Editing a nanobody against a clostridial L7ae-like protein

The starting design was a 126-residue nanobody that sat with its CDR2 and CDR3 loops against a helix and neighboring strands of its target, the 50S ribosomal protein L7ae-like protein from Clostridia. Every structure and binding outcome described here was computed, not measured.

Target sequence: MLFYNSLQRRVLMKLEELAKVQITVGTKSLMRRLNADEVQEVFLADDADLYLKQKVTTLCDERNVPVNKVRSMQELGQACGVKVDTAAVGVLK

Starting design: QVQLQESGGGLVAAGGSLRLSCAASGNSIDDYILGWYRQAPGKERELVASINIFGVTNYADSVKGRFTISRDNAKNTVYLAMASLKPEDTAVYYCAARLVRYRKLFLKGVEDADYWGQGTQVTVSS

A model of the two together, with the target as the first chain:
């Protein structure tokens, strides 16, 4: 754990920090904002649909935007303060 | 921190199939981007296929539709299923890994890989 974190050089936000920043929730708005260069970091749920994960990770790679993996849509939704499962969240610049 | 060991290479007739395996040890592959590269004699090592931590794949144009990369995180193993093999596919095949960094989501070039296997020879006869 410590050795892994040291080698990776932490650059990703922690999930709990989402409550303190401006975000966009949902895939459609995220993709629009990514194309507009308005997104600083993406949180993406691992249990989201594969096609959605493909679209998000491909665009983030093209735009050089980091992606933080979250284990589930339920966990991501709770971190955003919404009562529904959430596949993707963008942290706005 | 991760050690990679390829297997499954060999001699195969043109049109044939092979399945390469890459067993990882020392660490879980869950947070690694994984891929297969190949190097033919006298040529530079090139990416064949990659698979990211979400299971999303990318392929070199020369192998699209013929090769399939997959990962089985429970078995700590990555695979390359090769079909419709051509003599041009003859090369040493290398399993490669990169610990996810926040901005890099796919392996694309040799410089993107942090860890390498020893390689396994695939020879496709005419």
């Amino acid at each position: 754990m410590l050795f892994y974190n040291s080698l990776q050089r932490r650059v990703l936000m922690k999930l709990e920090e989402l409550a303190k920043v401006q975000i966009t929730v949902g895939t459609k708005s995220l993709m629009r904002r990514l194309n507009a260069d308005e997104v600083q970091e993406v949180f993406l749920a691992d249990d989201a649909d594969l096609y959605l994960k493909q679209k998000v990770t491909t665009l983030c790679d093209e735009r050089n935007v980091p992606v933080n993996k979250v284990r589930s849509m339920q966990e991501l939704g709770q971190a955003c303060g919404v009562k529904v499962d959430t596949a993707a969240v963008g942290v706005l610049k | 921190q991760v050690q990679l060991q390829e297997s499954g290479g060999g001699l195969v007739a043109a049109g044939g199939s092979l399945r390469l395996s890459c067993a990882a040890s020392g660490n879980s592959i869950d947070d690694y981007i994984l891929g297969w590269y190949r190097q033919a004699p006298g040529k530079e090592r090139e990416l064949v296929a990659s698979i990211n931590i979400f299971g999303v794949t990318n392929y070199a144009d020369s192998v699209k539709g013929r090769f399939t990369i997959s990962r089985d995180n429970a078995k700590n193993t990555v695979y390359l299923a090769m079909a419709s093999l051509k003599p041009e596919d003859t090369a040493v095949y290398y399993c490669a890994a990169r610990l996810v960094r926040y901005r890099k989501l796919f392996l694309k070039g040799v410089e993107d890989a942090d860890y390498w296997g020893q390689g396994t020879q695939v020879t496709v006869s005419s």

Numbering is sequential along each chain and follows no antibody scheme. In CDR2, F54 lay among target L44, D46, K53, T57, V67 and K69. In CDR3, L105 and K108 met target D61, while D30 and D31 of CDR1 held target K69. All edited residues belong to the binder.

Round 1 combined I53V, L99F, Y102F and R103K. I53 had rested on target K69, Y102 on target P66 and R103 on target N64, while L99 had no regular partner. The predicted interaction with the target suffered. V53 only grazed target D46 and K69, F102 moved to target L12, and K103 lay against target N64 and P66. Looser packing at position 53 may have contributed.

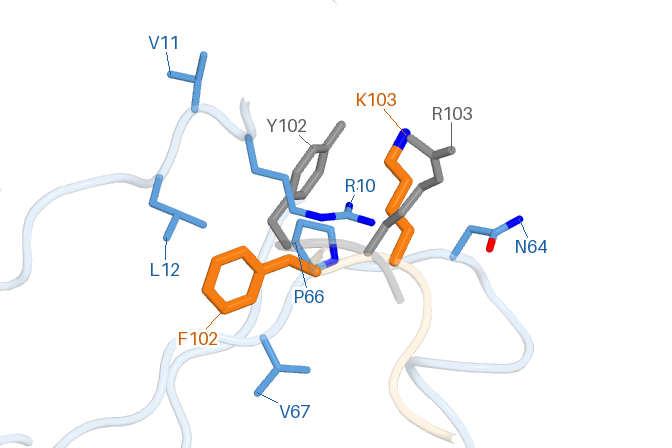
Y102F and R103K, with old side chains in gray, new ones in orange and target residues, including L12, N64 and P66, in blue. Here and below, any dashes link polar atoms that lie close in one sampled model; the text counts only contacts that most of the models share.

Round 2 tried I53Y, V100W, Y102I and F106R. I53, Y102 and F106 had touched target K69, P66 and D61, respectively, and V100 had no lasting contact. The model said these edits greatly weakened the interface. It found no reliable placement for the nanobody, leaving the cause open.

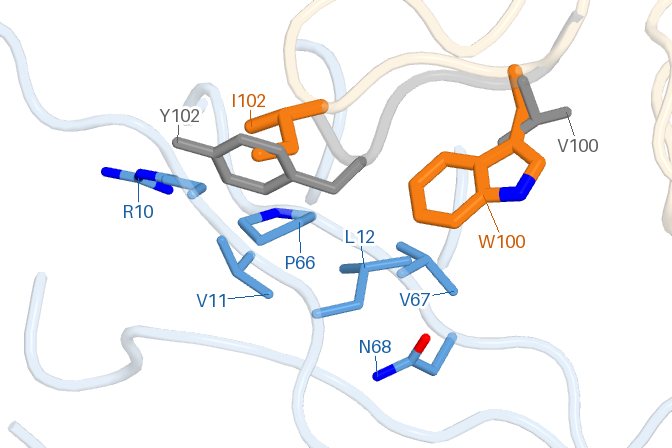
Y102I and V100W near target R10, L12 and P66.

Round 3 introduced G55K, L99A, R103I and L105K. G55 had brushed target L50, R103 had met target N64, and L105 had nestled among target T57, C60, D61 and V67. In prediction, the variant behaved as a severely compromised binder. Its position was uncertain, and putting a charge in the snug leucine site was one possible cost.

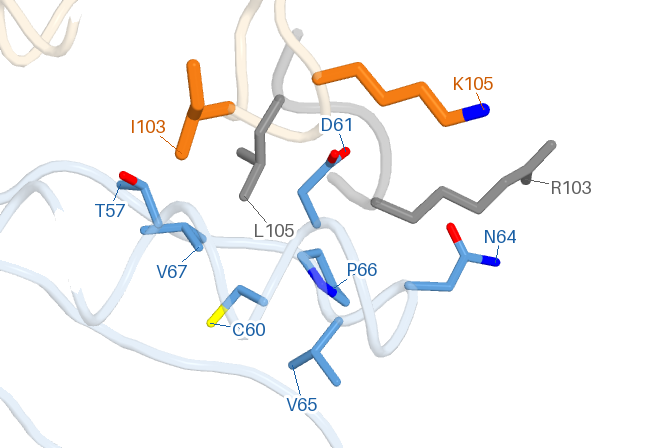
L105K and R103I near target T57, D61, N64 and V67.

Round 4 made F54S, K104R, L105N and K108R. F54 and L105 had shared target T57 and V67, while K104 skimmed target D61 and K108 formed a salt bridge to it. Applied to the starting design, the edits strongly disfavored predicted binding. No dependable pose emerged, plausibly because two central hydrophobic side chains had become polar.

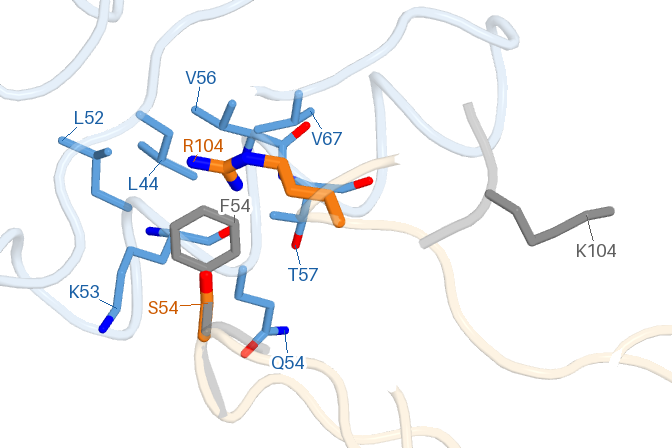
F54S and K104R, overlaid on the earlier pose, with target L44, K53, T57 and V67.

Round 5 brought N52M, Y102F, R103K and K108E. N52 had hydrogen-bonded to target T57, and the others had met target P66, N64 and D61, respectively. The variant was expected to bind far less tightly than the best design so far. Its contacts could not be assigned, though a glutamate facing target D61 could have turned attraction into repulsion.

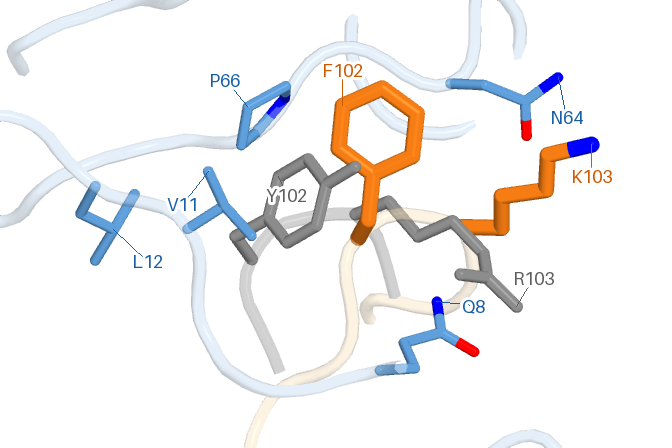
Y102F and R103K near target L12, N64 and P66.

Round 6 tested N52H, I53V, F54W and Y102W. The three CDR2 residues had covered the patch around target T57 and K69, and Y102 had leaned on target P66. In this variant, the modelled interaction was greatly weakened. The binding arrangement was unresolved, and bulkier rings may have crowded the CDR2 site.

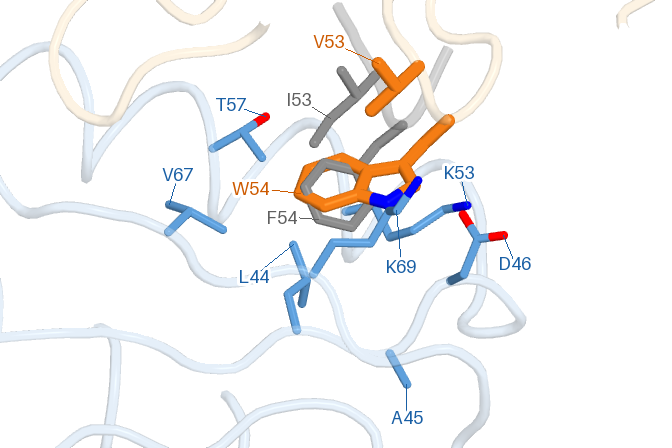
F54W and I53V near target L44, D46, T57 and K69.

Round 7 made the single edit D112T, at a CDR3 position without persistent target contact. The predicted interaction benefited, and the edit was carried forward. T112 made no steady contact either, and binder L105 lost its packing against target C60 and D61, so the contacts did not explain the gain.

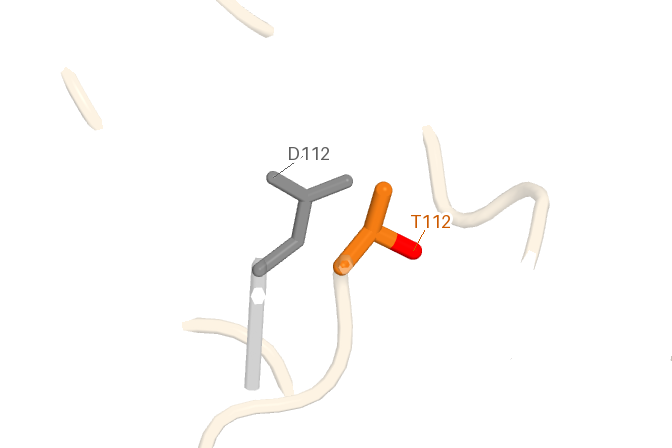
D112T, with no target residue close enough to draw.

Round 8 tried L105M on this new background. The leucine had touched target T57 and V67 and made a backbone hydrogen bond to target D61. The model said the interface was about as strong as before, and the edit was not kept. Methionine reproduced those contacts, suggesting that a flexible hydrophobic chain of similar size suited the site.

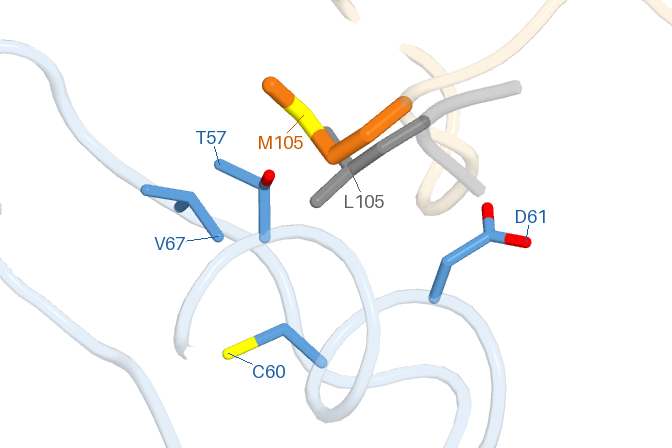
L105M beside target T57, C60, D61 and V67.

Round 9 applied L105P to the same leucine on target T57, D61 and V67. The variant behaved as a much poorer binder in the model. It had no trustworthy pose. Proline lacks a backbone NH and restricts loop shape, either of which could have disrupted the bond to target D61.

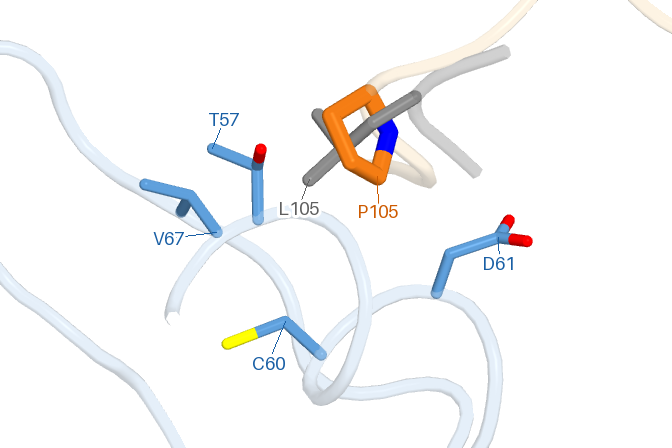
L105P beside target T57, C60, D61 and V67.

Round 10 made K104G, replacing a lysine that had only grazed target D61 and N64. Applied to the best design so far, it favored predicted binding and was kept alongside D112T. G104 hardly reached target D61, but binder L105 regained its packing on target C60 and D61. Binder F106 lost contact with target T58, and binder R103 approached the similarly charged target R10. Glycine's backbone freedom may have let the neighboring leucine settle better.

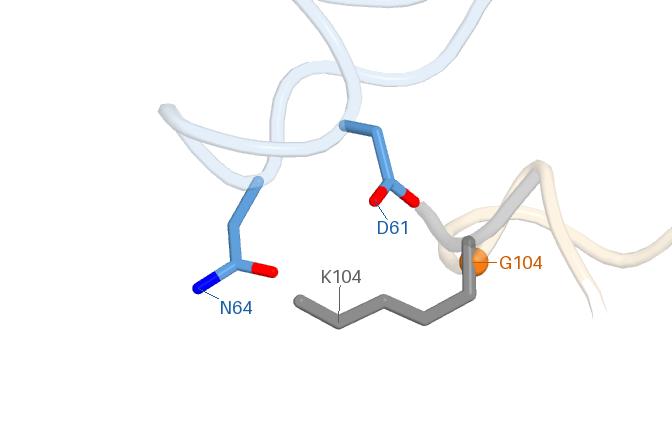
K104G near target D61 and N64.

Round 11 combined G55V, V56Y, F106Q and D114W. G55 had skimmed target L50, V56 had rested on target K53 and Q54, and F106 on target D61; D114 had no stable partner. The variant was expected to bind much more weakly than the best design so far. Its placement was unreliable, perhaps because the enlarged CDR2 residues crowded the target helix.

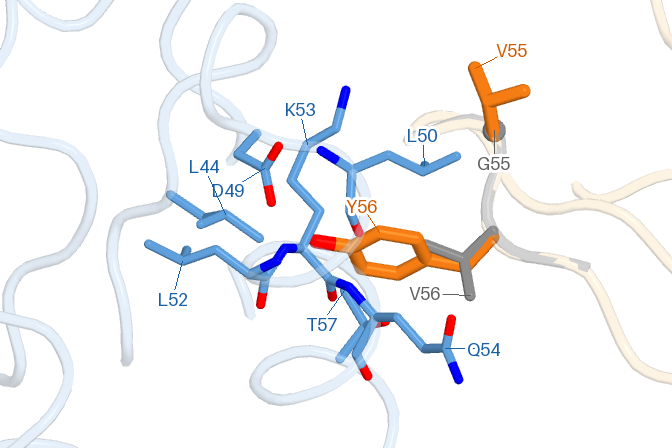
V56Y and G55V, overlaid on the earlier pose, with target L50, K53 and Q54.

Round 12 isolated I53V, shortening the side chain that lay on target K69. In this variant, the computed interaction was weakened. Valine only brushed target D46 and K69, and binder R103 drew away from target R10 and lost its packing on target N64. Isoleucine's extra carbon probably supplied the reach to meet the lysine's hydrocarbon stem.

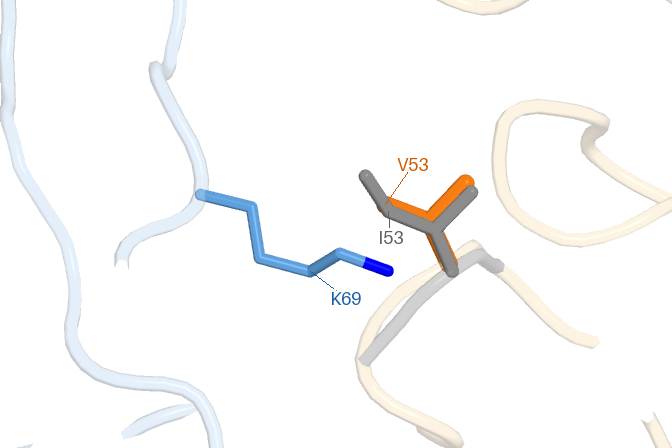
I53V beside target K69.

Round 13 made F54E, replacing the ring seated between target L44, V67 and their neighbors. The predicted interaction suffered heavily. No convincing pose remained. Glutamate probably sacrificed hydrophobic packing while bringing a negative charge close to target D46.

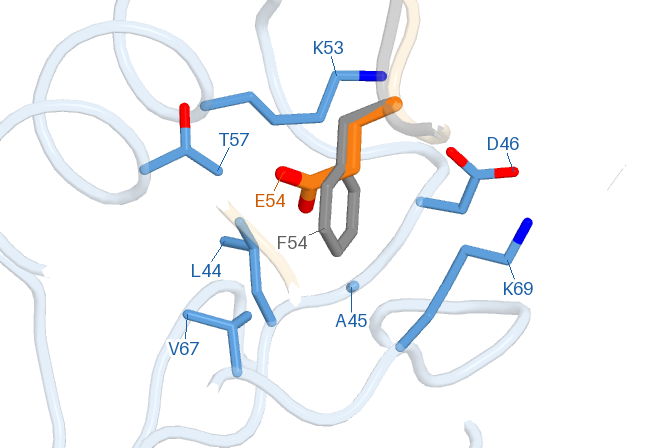
F54E, overlaid on the earlier pose, with target L44, D46, K53 and V67.

Round 14 tried R101N, where arginine had made only glancing contact with target Q8. The model said the edit left the interface essentially intact, and it was not adopted. Asparagine made similarly faint contact with target L12, suggesting that neither side chain contributed much.

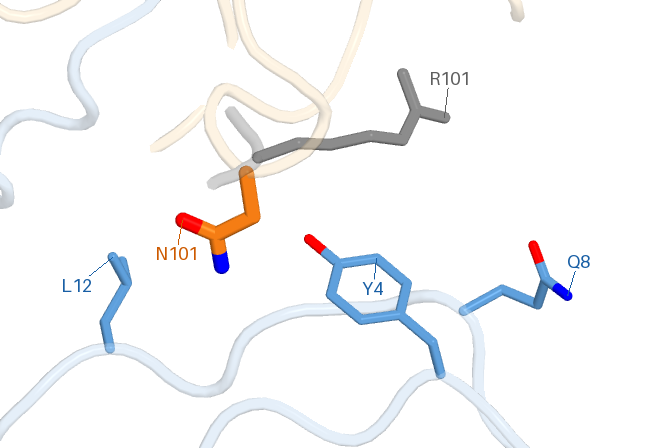
R101N near target Y4, Q8 and L12.

Round 15 introduced N52P, F54K, Y102I and F106D. N52 and F54 had occupied the patch around target T57, Y102 by now spanned target R10, V11, L12 and P66, and F106 lay on target D61. In prediction, the variant behaved as a badly compromised binder. It could not be placed with confidence. Losing the F54 ring and setting an acid beside target D61 were both plausible causes.

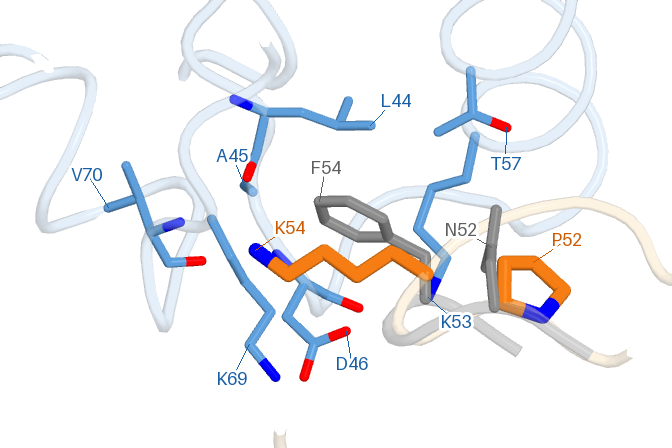
F54K and N52P, overlaid on the earlier pose, with target L44, D46, T57 and K69.

Round 16 made R98W, at a CDR3 residue with no regular target contact. Applied to the best design so far, it strongly disfavored modelled binding. W98 found no lasting partner either. Binder N52 lost its hydrogen bond to target T57 and binder R103 its packing on target N64, although binder D30 and F106 gained contacts with target K69 and T58, respectively. The effect seemed indirect, perhaps through altered support for the loops.

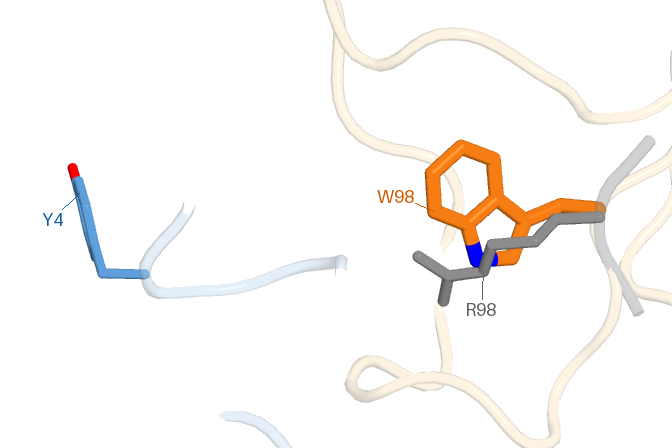
R98W with target Y4.

Round 17 combined N52L, R98G, R103K and the reversion T112D. N52 had hydrogen-bonded to target T57 and R103 to the backbone of target N64, while the other two lacked steady contacts. The variant was expected to bind far less tightly than the best design so far. No clear pose emerged to separate the effects of replacing those bonding groups, removing R98 and undoing an earlier gain.

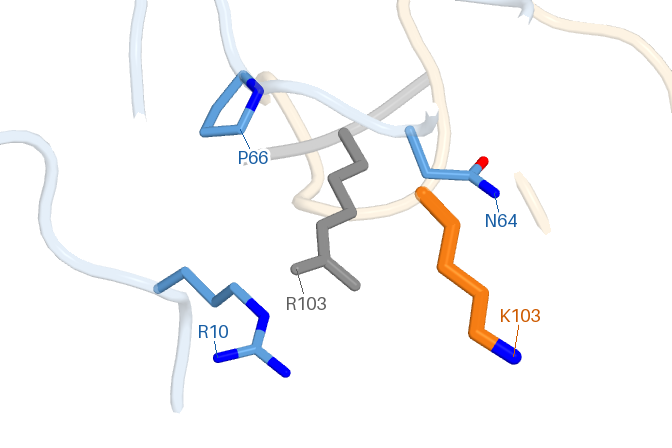
R103K near target R10, N64 and P66.

Round 18 tested I53L, V56L, Y102L and L105A. The CDR2 pair had touched target K69, K53 and Q54, and the CDR3 pair had covered the patches around target L12 and D61. In this variant, the predicted interaction was sharply weakened. Its contacts were uncertain, but all the replacements were hydrophobic, suggesting that size and shape mattered too.

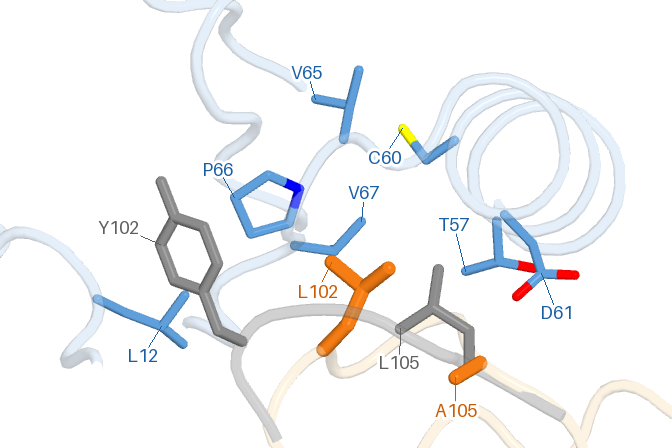
Y102L and L105A, overlaid on the earlier pose, with target L12, T57, D61 and P66.

Round 19 made N58R, L99G, V100P and L105M. Only L105 had steadily engaged the target, at T57, C60, D61 and V67. The predicted interaction benefited, and all four edits were kept. R58 formed a salt bridge with target D61, the P100 backbone hydrogen-bonded to target R10, and M105 retained most of the leucine's contacts. G99 had no steady partner, binder Y102 gained packing on target R9, and binder R103 no longer held its charge near target R10. The added charge pair and a reshaped CDR3 may both have helped, but no single edit could be credited.

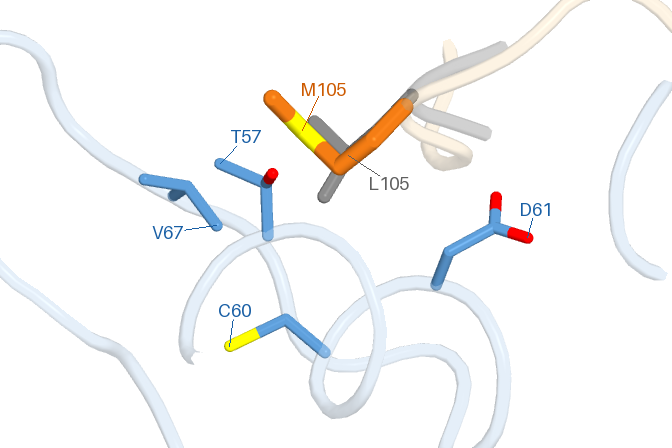
L105M beside target T57, C60, D61 and V67.

The best design overall carried N58R, L99G, V100P, K104G, L105M and D112T. It was predicted to bind far better than the start, with a confidently modelled interface.

Final design: QVQLQESGGGLVAAGGSLRLSCAASGNSIDDYILGWYRQAPGKERELVASINIFGVTRYADSVKGRFTISRDNAKNTVYLAMASLKPEDTAVYYCAARGPRYRGMFLKGVETADYWGQGTQVTVSS

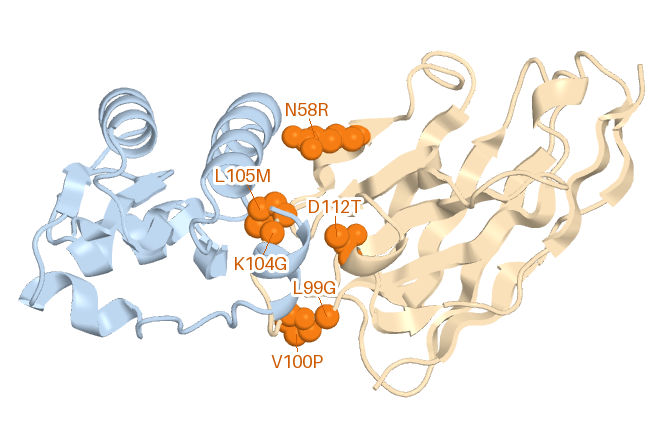
The final complex, with the target in pale blue, the binder in pale orange and side chains that differ from the start as orange spheres.

Taken together, the predictions favored a binder with two hydrophobic anchors around target T57 and V67: phenylalanine at 54 and leucine or methionine at 105. Isoleucine was preferred to valine at 53. Around this core, the best design matched charges, with D31 facing target K69 and both R58 and K108 facing target D61, and kept N52 bonded to target T57, though none of these was tested alone. It also laid binder residues 100 to 103 along target L7 to R10, using backbone hydrogen bonds and packing. Away from the main contacts, the predictions favored glycine at 104 and threonine at 112. They disfavored glutamate at 54, proline at 105, tryptophan at 98, and every combination that made either anchor small, polar or charged.